The target is cellulose synthase subunit D.

Target sequence: MKSYFSTSYKQNENGYIEILLQIIKMMNINASNREVNDFLFEVGVNLANKHAVKNVDSLSGLHLEINDILTKMGFGVCQIEDADNHVIIKHHDLPVIDDGDFKNKWLQYFSVIMCGLYNSWFRQTGAPVELVCTIKEIIAPSDAVFEFKRVK

Starting binder sequence: MEELGRNMEENYYRYKNEGDEAAKAEVERVYRQLDDAITTGRTDDHAARQLALRLKFYVIAMDDNN

The two are predicted to dock like this:
Amino acid sequence: MKSYFSTSYKQNENGYIEILLQIIKMMNINASNREVNDFLFEVGVNLANKHAVKNVDSLSGLHLEINDILTKMGFGVCQIEDADNHVIIKHHDLPVIDDGDFKNKWLQYFSVIMCGLYNSWFRQTGAPVELVCTIKEIIAPSDAVFEFKRVK
Amino acid sequence: MEELGRNMEENYYRYKNEGDEAAKAEVERVYRQLDDAITTGRTDDHAARQLALRLKFYVIAMDDNN
């Protein structure tokens, strides 16, 4: 049996994460922070399209489907809360890296990718385009809070 | 369910595009009826639950609170 919560810290020994870090660093040399974030958000959208949620008919069902996908991908786990005029997503055990100077920036970049994932998954369950996922808070070393709500 | 869903989608966009407050109120009313029916067990229909979830998102998107 695999532990949901123990897999994320091993990702920083993975050469794939190092390649991704170098790609992001090179993007920041040649593009604005906004352009990098837009690209990373679209990466998340594309991942959610590839790993779609299915047969969802409730927020609790969506929560179960998302956590099944997150666990298989090694992206941690979430709790989804209905706060009447928005949805709060508390995400735990995001992948971390063992690079002291870059670890906080990495967490920020990965959270943008997660925004894209959550945004697409909610859209797949019928949410209109006016609802958007944004980062509410990043809680080092491995947690983040997202909101899904109307912008502007 | 499908016809109801199309009608509520039309009402959602009538509110968003034209400020039609009656259309907003209708979406909210239908959502509350459907949610109540689901929570009290008067319906156990997958299509009804899917519609209720979609209407919940419309209600969130229409909420003008701070």
């Amino acid at each position: 049996m695999k532990s949901y919560f123990s897999t994320s810290y091993k990702q920083n020994e993975n050469g794939y994460i190092e390649i991704l870090l170098q790609i992001i660093k090179m993007m920041n040399i040649n593009a604005s922070n906004r352009e990098v974030n837009d690209f990373l958000f679209e990466v998340g959208v594309n991942l959610a399209n590839k790993h779609a949620v299915k047969n969802v008919d409730s927020l609790s069902g969506l929560h179960l489907e998302i956590n099944d996908i997150l666990t298989k991908m090694g992206f941690g786990v979430c709790q989804i809360e209905d706060a009447d005029n928005h949805v709060i997503i508390k995400h735990h055990d995001l992948p971390v890296i063992d690079d002291g100077d870059f670890k906080n920036k990495w967490l920020q970049y990965f959270s943008v990718i997660m925004c894209g994932l959550y945004n697409s998954w909610f859209r797949q369950t019928g949410a209109p385009v006016e609802l958007v996922c944004t980062i509410k808070e990043i809680i080092a070393p491995s947690d983040a809070v997202f909101e899904f709500k109307r912008v502007k | 369910m499908e016809e109801l869903g199309r009608n509520m989608e039309e009402n959602y966009y009538r509110y968003k595009n034209e400020g039609d407050e009656a259309a907003k109120a209708e979406v909210e009313r239908v959502y509350r009826q459907l949610d109540d029916a689901i929570t009290t067990g008067r319906t156990d229909d997958h299509a009804a639950r899917q519609l209720a979830l979609r209407l919940k998102f419309y209600v969130i998107a229409m909420d003008d609170n701070n």

Nothing here has been assayed: all structures and effects on binding are a model's predictions.

## Trial 1: Arg54 and Tyr58

What happens when helix 3 of the starting binder, the first reference, takes R54L and Y58L?

Result: The pair is predicted to be strongly deleterious and is dropped. Leu58 rests on target Pro128 as tyrosine did, but Leu54 only grazes target Gly126, against which arginine packed. Looser packing may contribute, though neither swap is tested alone.

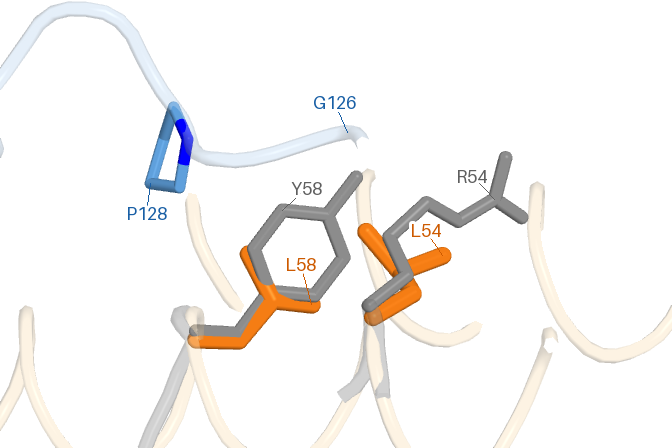
R54L and Y58L near target Gly126 and Pro128, with old side chains gray, new ones orange and target residues blue. Only one of the repeated predictions is pictured each time, with dashes for its possible hydrogen bonds; the text follows the consensus of the predictions, so the two can differ.

## Trial 2: Gln50 and Ala61

How do Q50N and A61T, both in helix 3, fare?

Result: The variant is a far poorer predicted binder. Asn50 trades packing on target Asp57 for a hydrogen bond to the Val56 backbone. Thr61 meets target Pro128, Glu130 and Arg150, but loses alanine's Leu131 contact and backbone hydrogen bond to Arg150. Binder Phe57 also shifts off target Leu131 and Phe148, suggesting a disturbed fit.

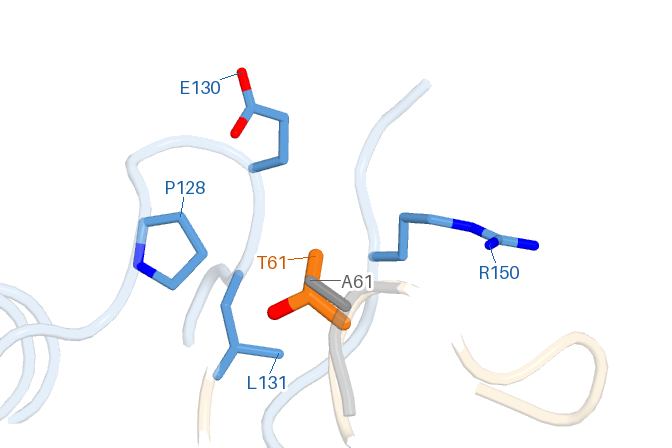
A61T with target Pro128, Glu130, Leu131 and Arg150.

## Trial 3: Gln50

What does Q50V do alone?

Result: It is predicted to be neutral, so the reference stays. Valine lies against target Asp57 as glutamine did, which suggests that this contact needs no amide.

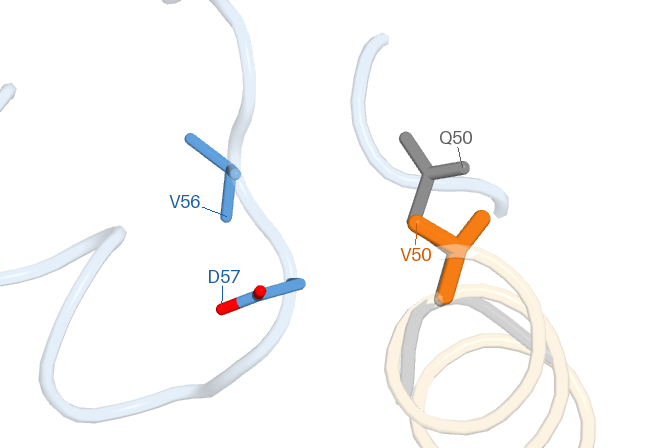
Q50V beside target Val56 and Asp57.

## Trial 4: Ala61 and Asn65

What follows from A61F in helix 3 and N65Q in the loop beyond it?

Result: Binding is predicted to be much weaker. In the reference, Ala61 sits against target Leu131 and Asn65 just brushes target Asn85; the variant cannot be placed reliably. A phenyl ring might overcrowd alanine's site, but the swaps are not separated.

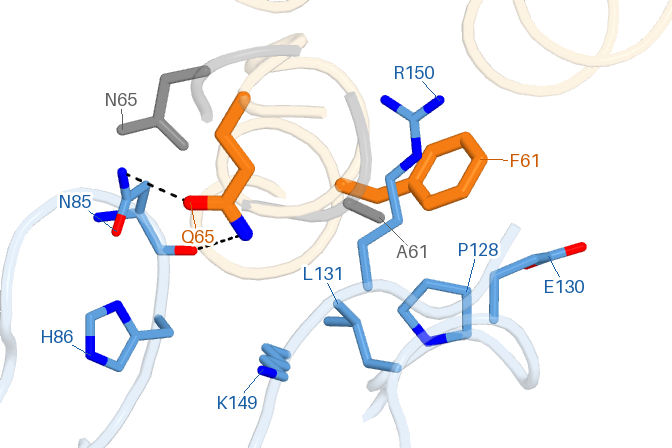
A61F and N65Q near target Asn85, Leu131 and Arg150.

## Trial 5: Arg49 and Ala61

How does the design respond to R49H and A61Y in helix 3?

Result: It is far inferior by the score. His49 still touches target Asp57 but lacks arginine's salt bridge. Tyr61 keeps alanine's contacts and adds packing on target Glu130 and Arg150. In binder helix 1, Tyr12 stops packing against Glu130 while Lys16 gains a salt bridge to it. Either swap could be responsible.

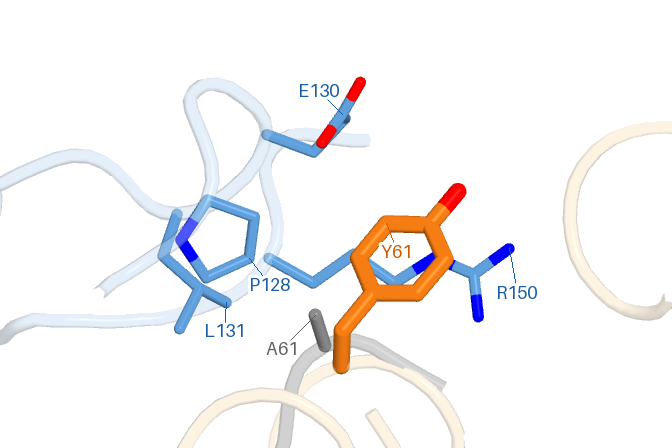
A61Y among target Pro128, Glu130, Leu131 and Arg150.

## Trial 6: Ile60

What is the effect of I60W, late in helix 3?

Result: The swap is predicted to be beneficial and enters the reference. Isoleucine reached only target Asn85 and Leu131. Tryptophan also covers Asp82, Asp84, His86 and Val87, and hydrogen-bonds to the Asp84 backbone. Its broad ring and NH donor appear to suit this partly polar surface.

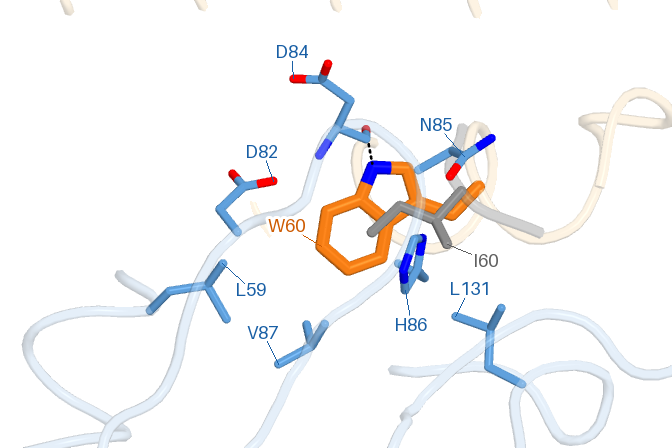
I60W with target Asp82, Asp84, Asn85, His86, Val87 and Leu131.

## Trial 7: Asp64

What comes of D64K, a charge reversal in the binder's terminal loop?

Result: This variant is predicted to bind more tightly and becomes the reference. Aspartate formed a salt bridge with target Arg150, which lysine scarcely reaches. The contacts do not explain the gain.

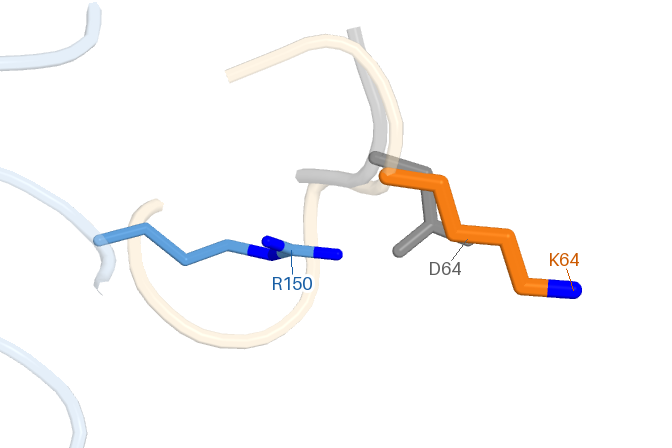
D64K beside target Arg150.

## Trial 8: Phe57

How does F57H in helix 3 compare with the reference?

Result: It is predicted to be severely damaging. Histidine keeps target Phe122 and Ala127, adds Gly126 and hydrogen-bonds to Thr125, but gives up phenylalanine's contacts with Leu131 and Phe148. The smaller, more polar ring probably fills this hydrophobic pocket poorly.

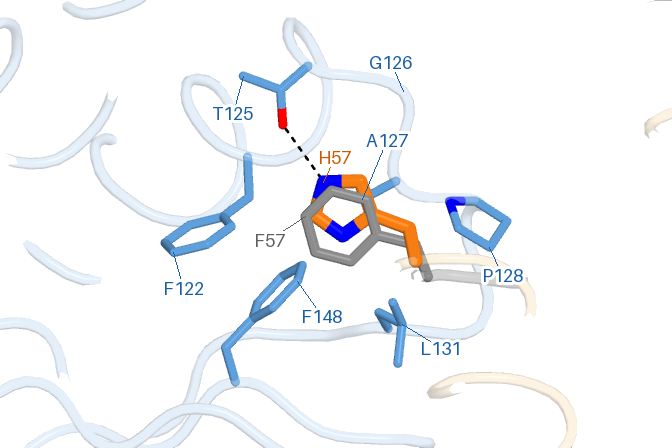
F57H among target Phe122, Thr125, Ala127, Leu131 and Phe148.

## Trial 9: Arg49 and Lys64

What if R49K in helix 3 accompanies K64P in the loop?

Result: The pair is predicted to be tolerated, without clear gain, and is not kept. Lys49 touches target Asp57 without the salt bridge, and Pro64, like lysine, hardly meets target Arg150. Unless the effects cancel, neither that bridge nor a charge at position 64 seems essential.

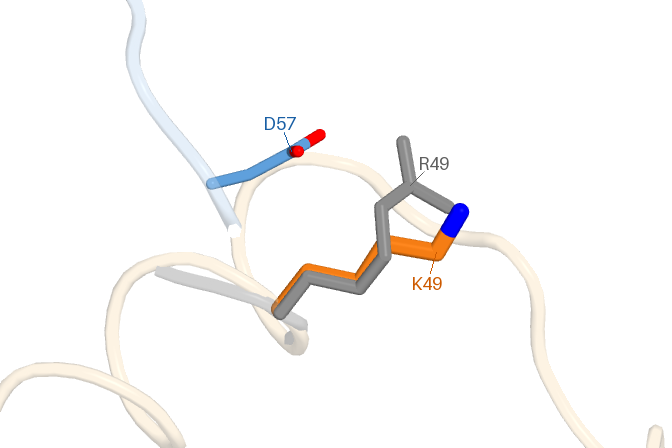
R49K beside target Asp57.

## Trial 10: Ala61 and Lys64

Where does A61K in helix 3, with the loop reversion K64D, leave the design?

Result: It is predicted to bind far more weakly. No dependable bound structure emerges, so the fate of alanine's contacts with target Leu131 and Arg150 is unknown. K64D undoes an earlier gain, and lysine may be too long for position 61.

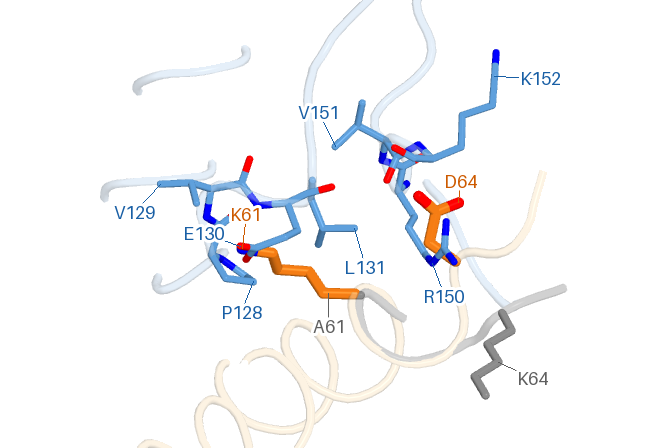
A61K and K64D, laid onto the earlier design's pose, near target Glu130, Leu131 and Arg150.

## Trial 11: Gln50

Does Q50R in helix 3 make a difference?

Result: The score is about level, and glutamine stays. Both side chains hydrogen-bond to the backbone of target Val56 and lean on Asp57. The added positive charge forms no salt bridge with that aspartate.

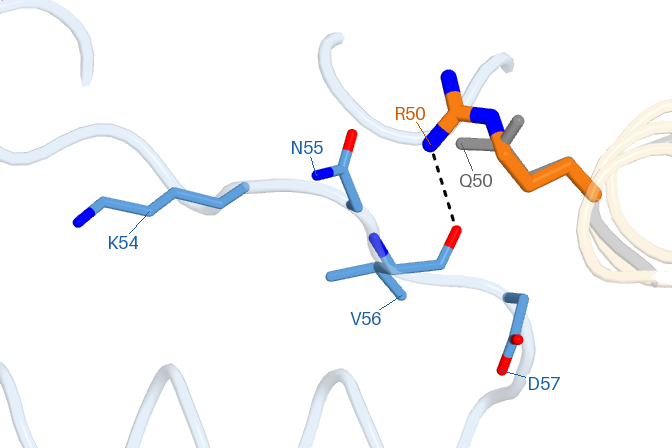
Q50R near target Val56 and Asp57.

## Trial 12: Leu53

What does L53I, which moves a side-chain branch in helix 3, do?

Result: The swap is predicted to be neutral and is not adopted. Isoleucine meets target Ser58, Leu59 and Thr125 just as leucine does, so either aliphatic shape seems to fit.

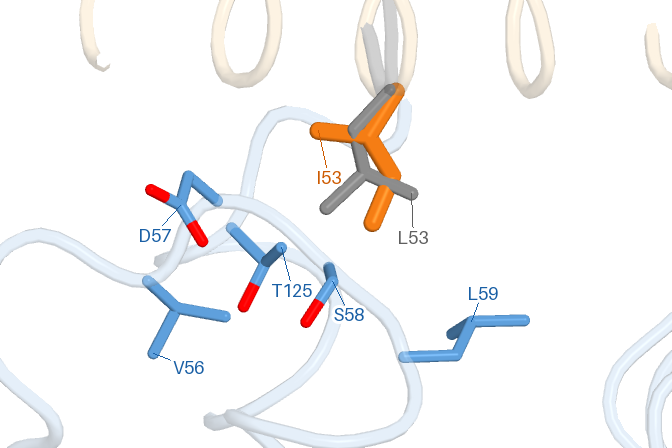
L53I against target Ser58, Leu59 and Thr125.

## Trial 13: Arg49 and Phe57

How do R49K and F57Y fare together in helix 3?

Result: They give a better predicted binder, and both join the reference. Tyr57 retains phenylalanine's contacts, including target Leu131 and Phe148, and adds Gly126 and a hydrogen bond to Thr125. Lys49 lacks arginine's salt bridge to target Asp57. A full-sized ring bearing a hydroxyl is a plausible advantage, but neither swap is isolated.

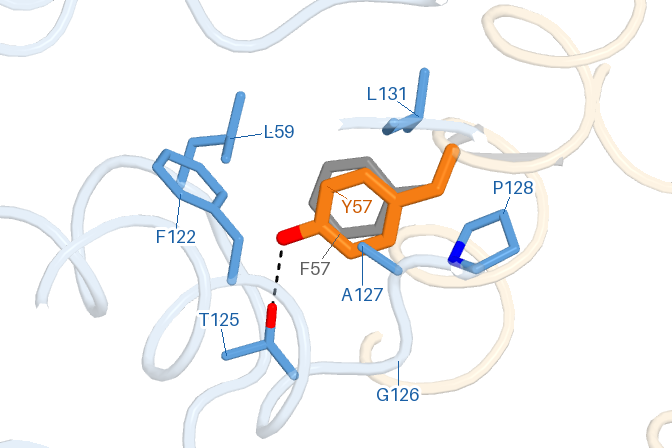
F57Y among target Phe122, Thr125, Gly126, Ala127 and Leu131.

## Trial 14: Leu53 and Tyr57

What happens with L53R and the reversion Y57F in helix 3?

Result: The combination is predicted to be highly deleterious, and its placement on the target is uncertain. Arginine brings charge where leucine met target Ser58 and hydrophobic Leu59, while phenylalanine lacks the hydroxyl for bonding to Thr125. Both could contribute.

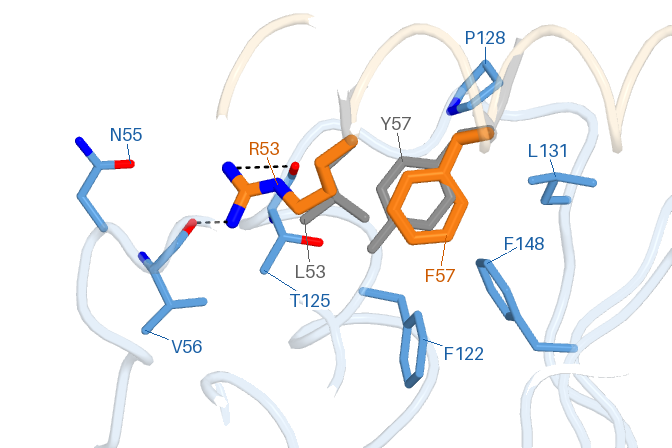
L53R and Y57F with target Val56, Phe122, Thr125 and Leu131.

## Trial 15: Trp60

How does W60F, an exchange of aromatics in helix 3, turn out?

Result: The variant is inferior by the score, so tryptophan stays. Phenylalanine covers the same target residues, Asp84 through Val87 and Leu131, but cannot hydrogen-bond to the Asp84 backbone. That bond is probably part of tryptophan's advantage.

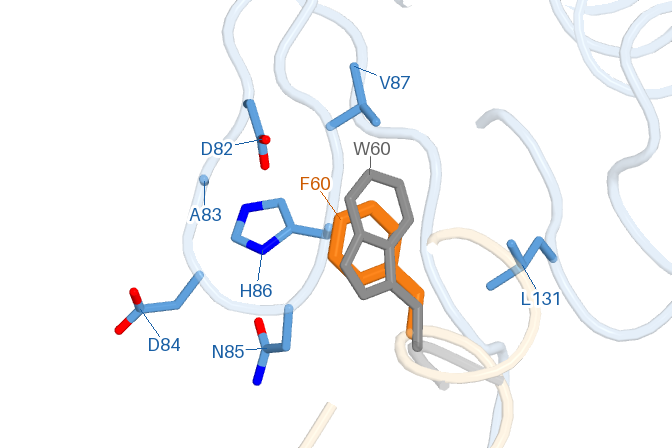
W60F with target Asp84, Asn85, His86, Val87 and Leu131.

## Trial 16: Lys56

What is the effect of K56R in helix 3?

Result: Weaker binding is predicted, and lysine is retained. Either side chain forms a salt bridge with target Asp82, so the contacts leave the difference unexplained.

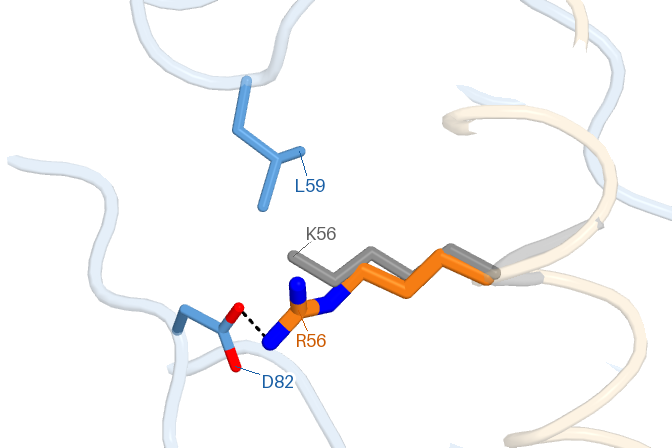
K56R near target Leu59 and Asp82.

## The resulting design

The best design overall carries R49K, F57Y, I60W and D64K. It is a far better predicted binder than the start, with a confidently modelled interface.

Final sequence: MEELGRNMEENYYRYKNEGDEAAKAEVERVYRQLDDAITTGRTDDHAAKQLALRLKYYVWAMDKNN

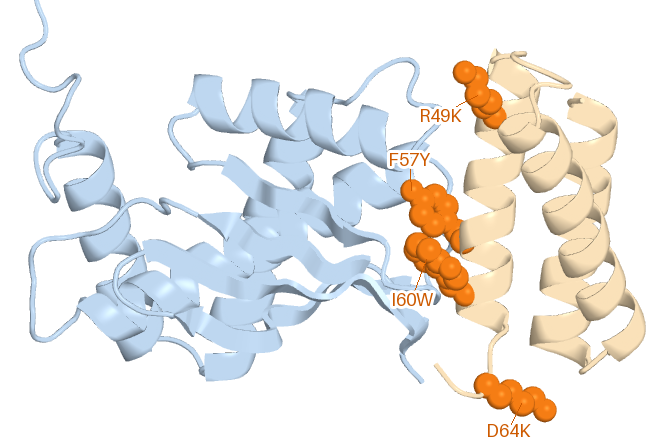
The final complex, with the target pale blue, the binder pale orange and side chains that differ from the start as orange spheres.

## What this target wants

The predictions favor an interface carried by binder helix 3, with two large aromatics that also make hydrogen bonds. Tyr57 lies among target Phe122, Leu131 and Phe148 and bonds to Thr125, while Trp60 covers the target's Asp84 loop and bonds to its backbone.

Around them, the favored binder has leucine or isoleucine at 53 against target Leu59, lysine at 56 opposite target Asp82, and alanine at 61 beside target Leu131. From helix 1, binder Tyr12 and Lys16 engage target Glu130. Binder position 50 accepts glutamine, valine or arginine, position 49 appears to accept lysine or arginine, and position 64 does better with lysine than aspartate.

The predictions argue against histidine at binder position 57, smaller side chains at 60 and arginine at 56. Larger residues at 61 and arginine at 53 also look best avoided, although each appears only alongside another swap.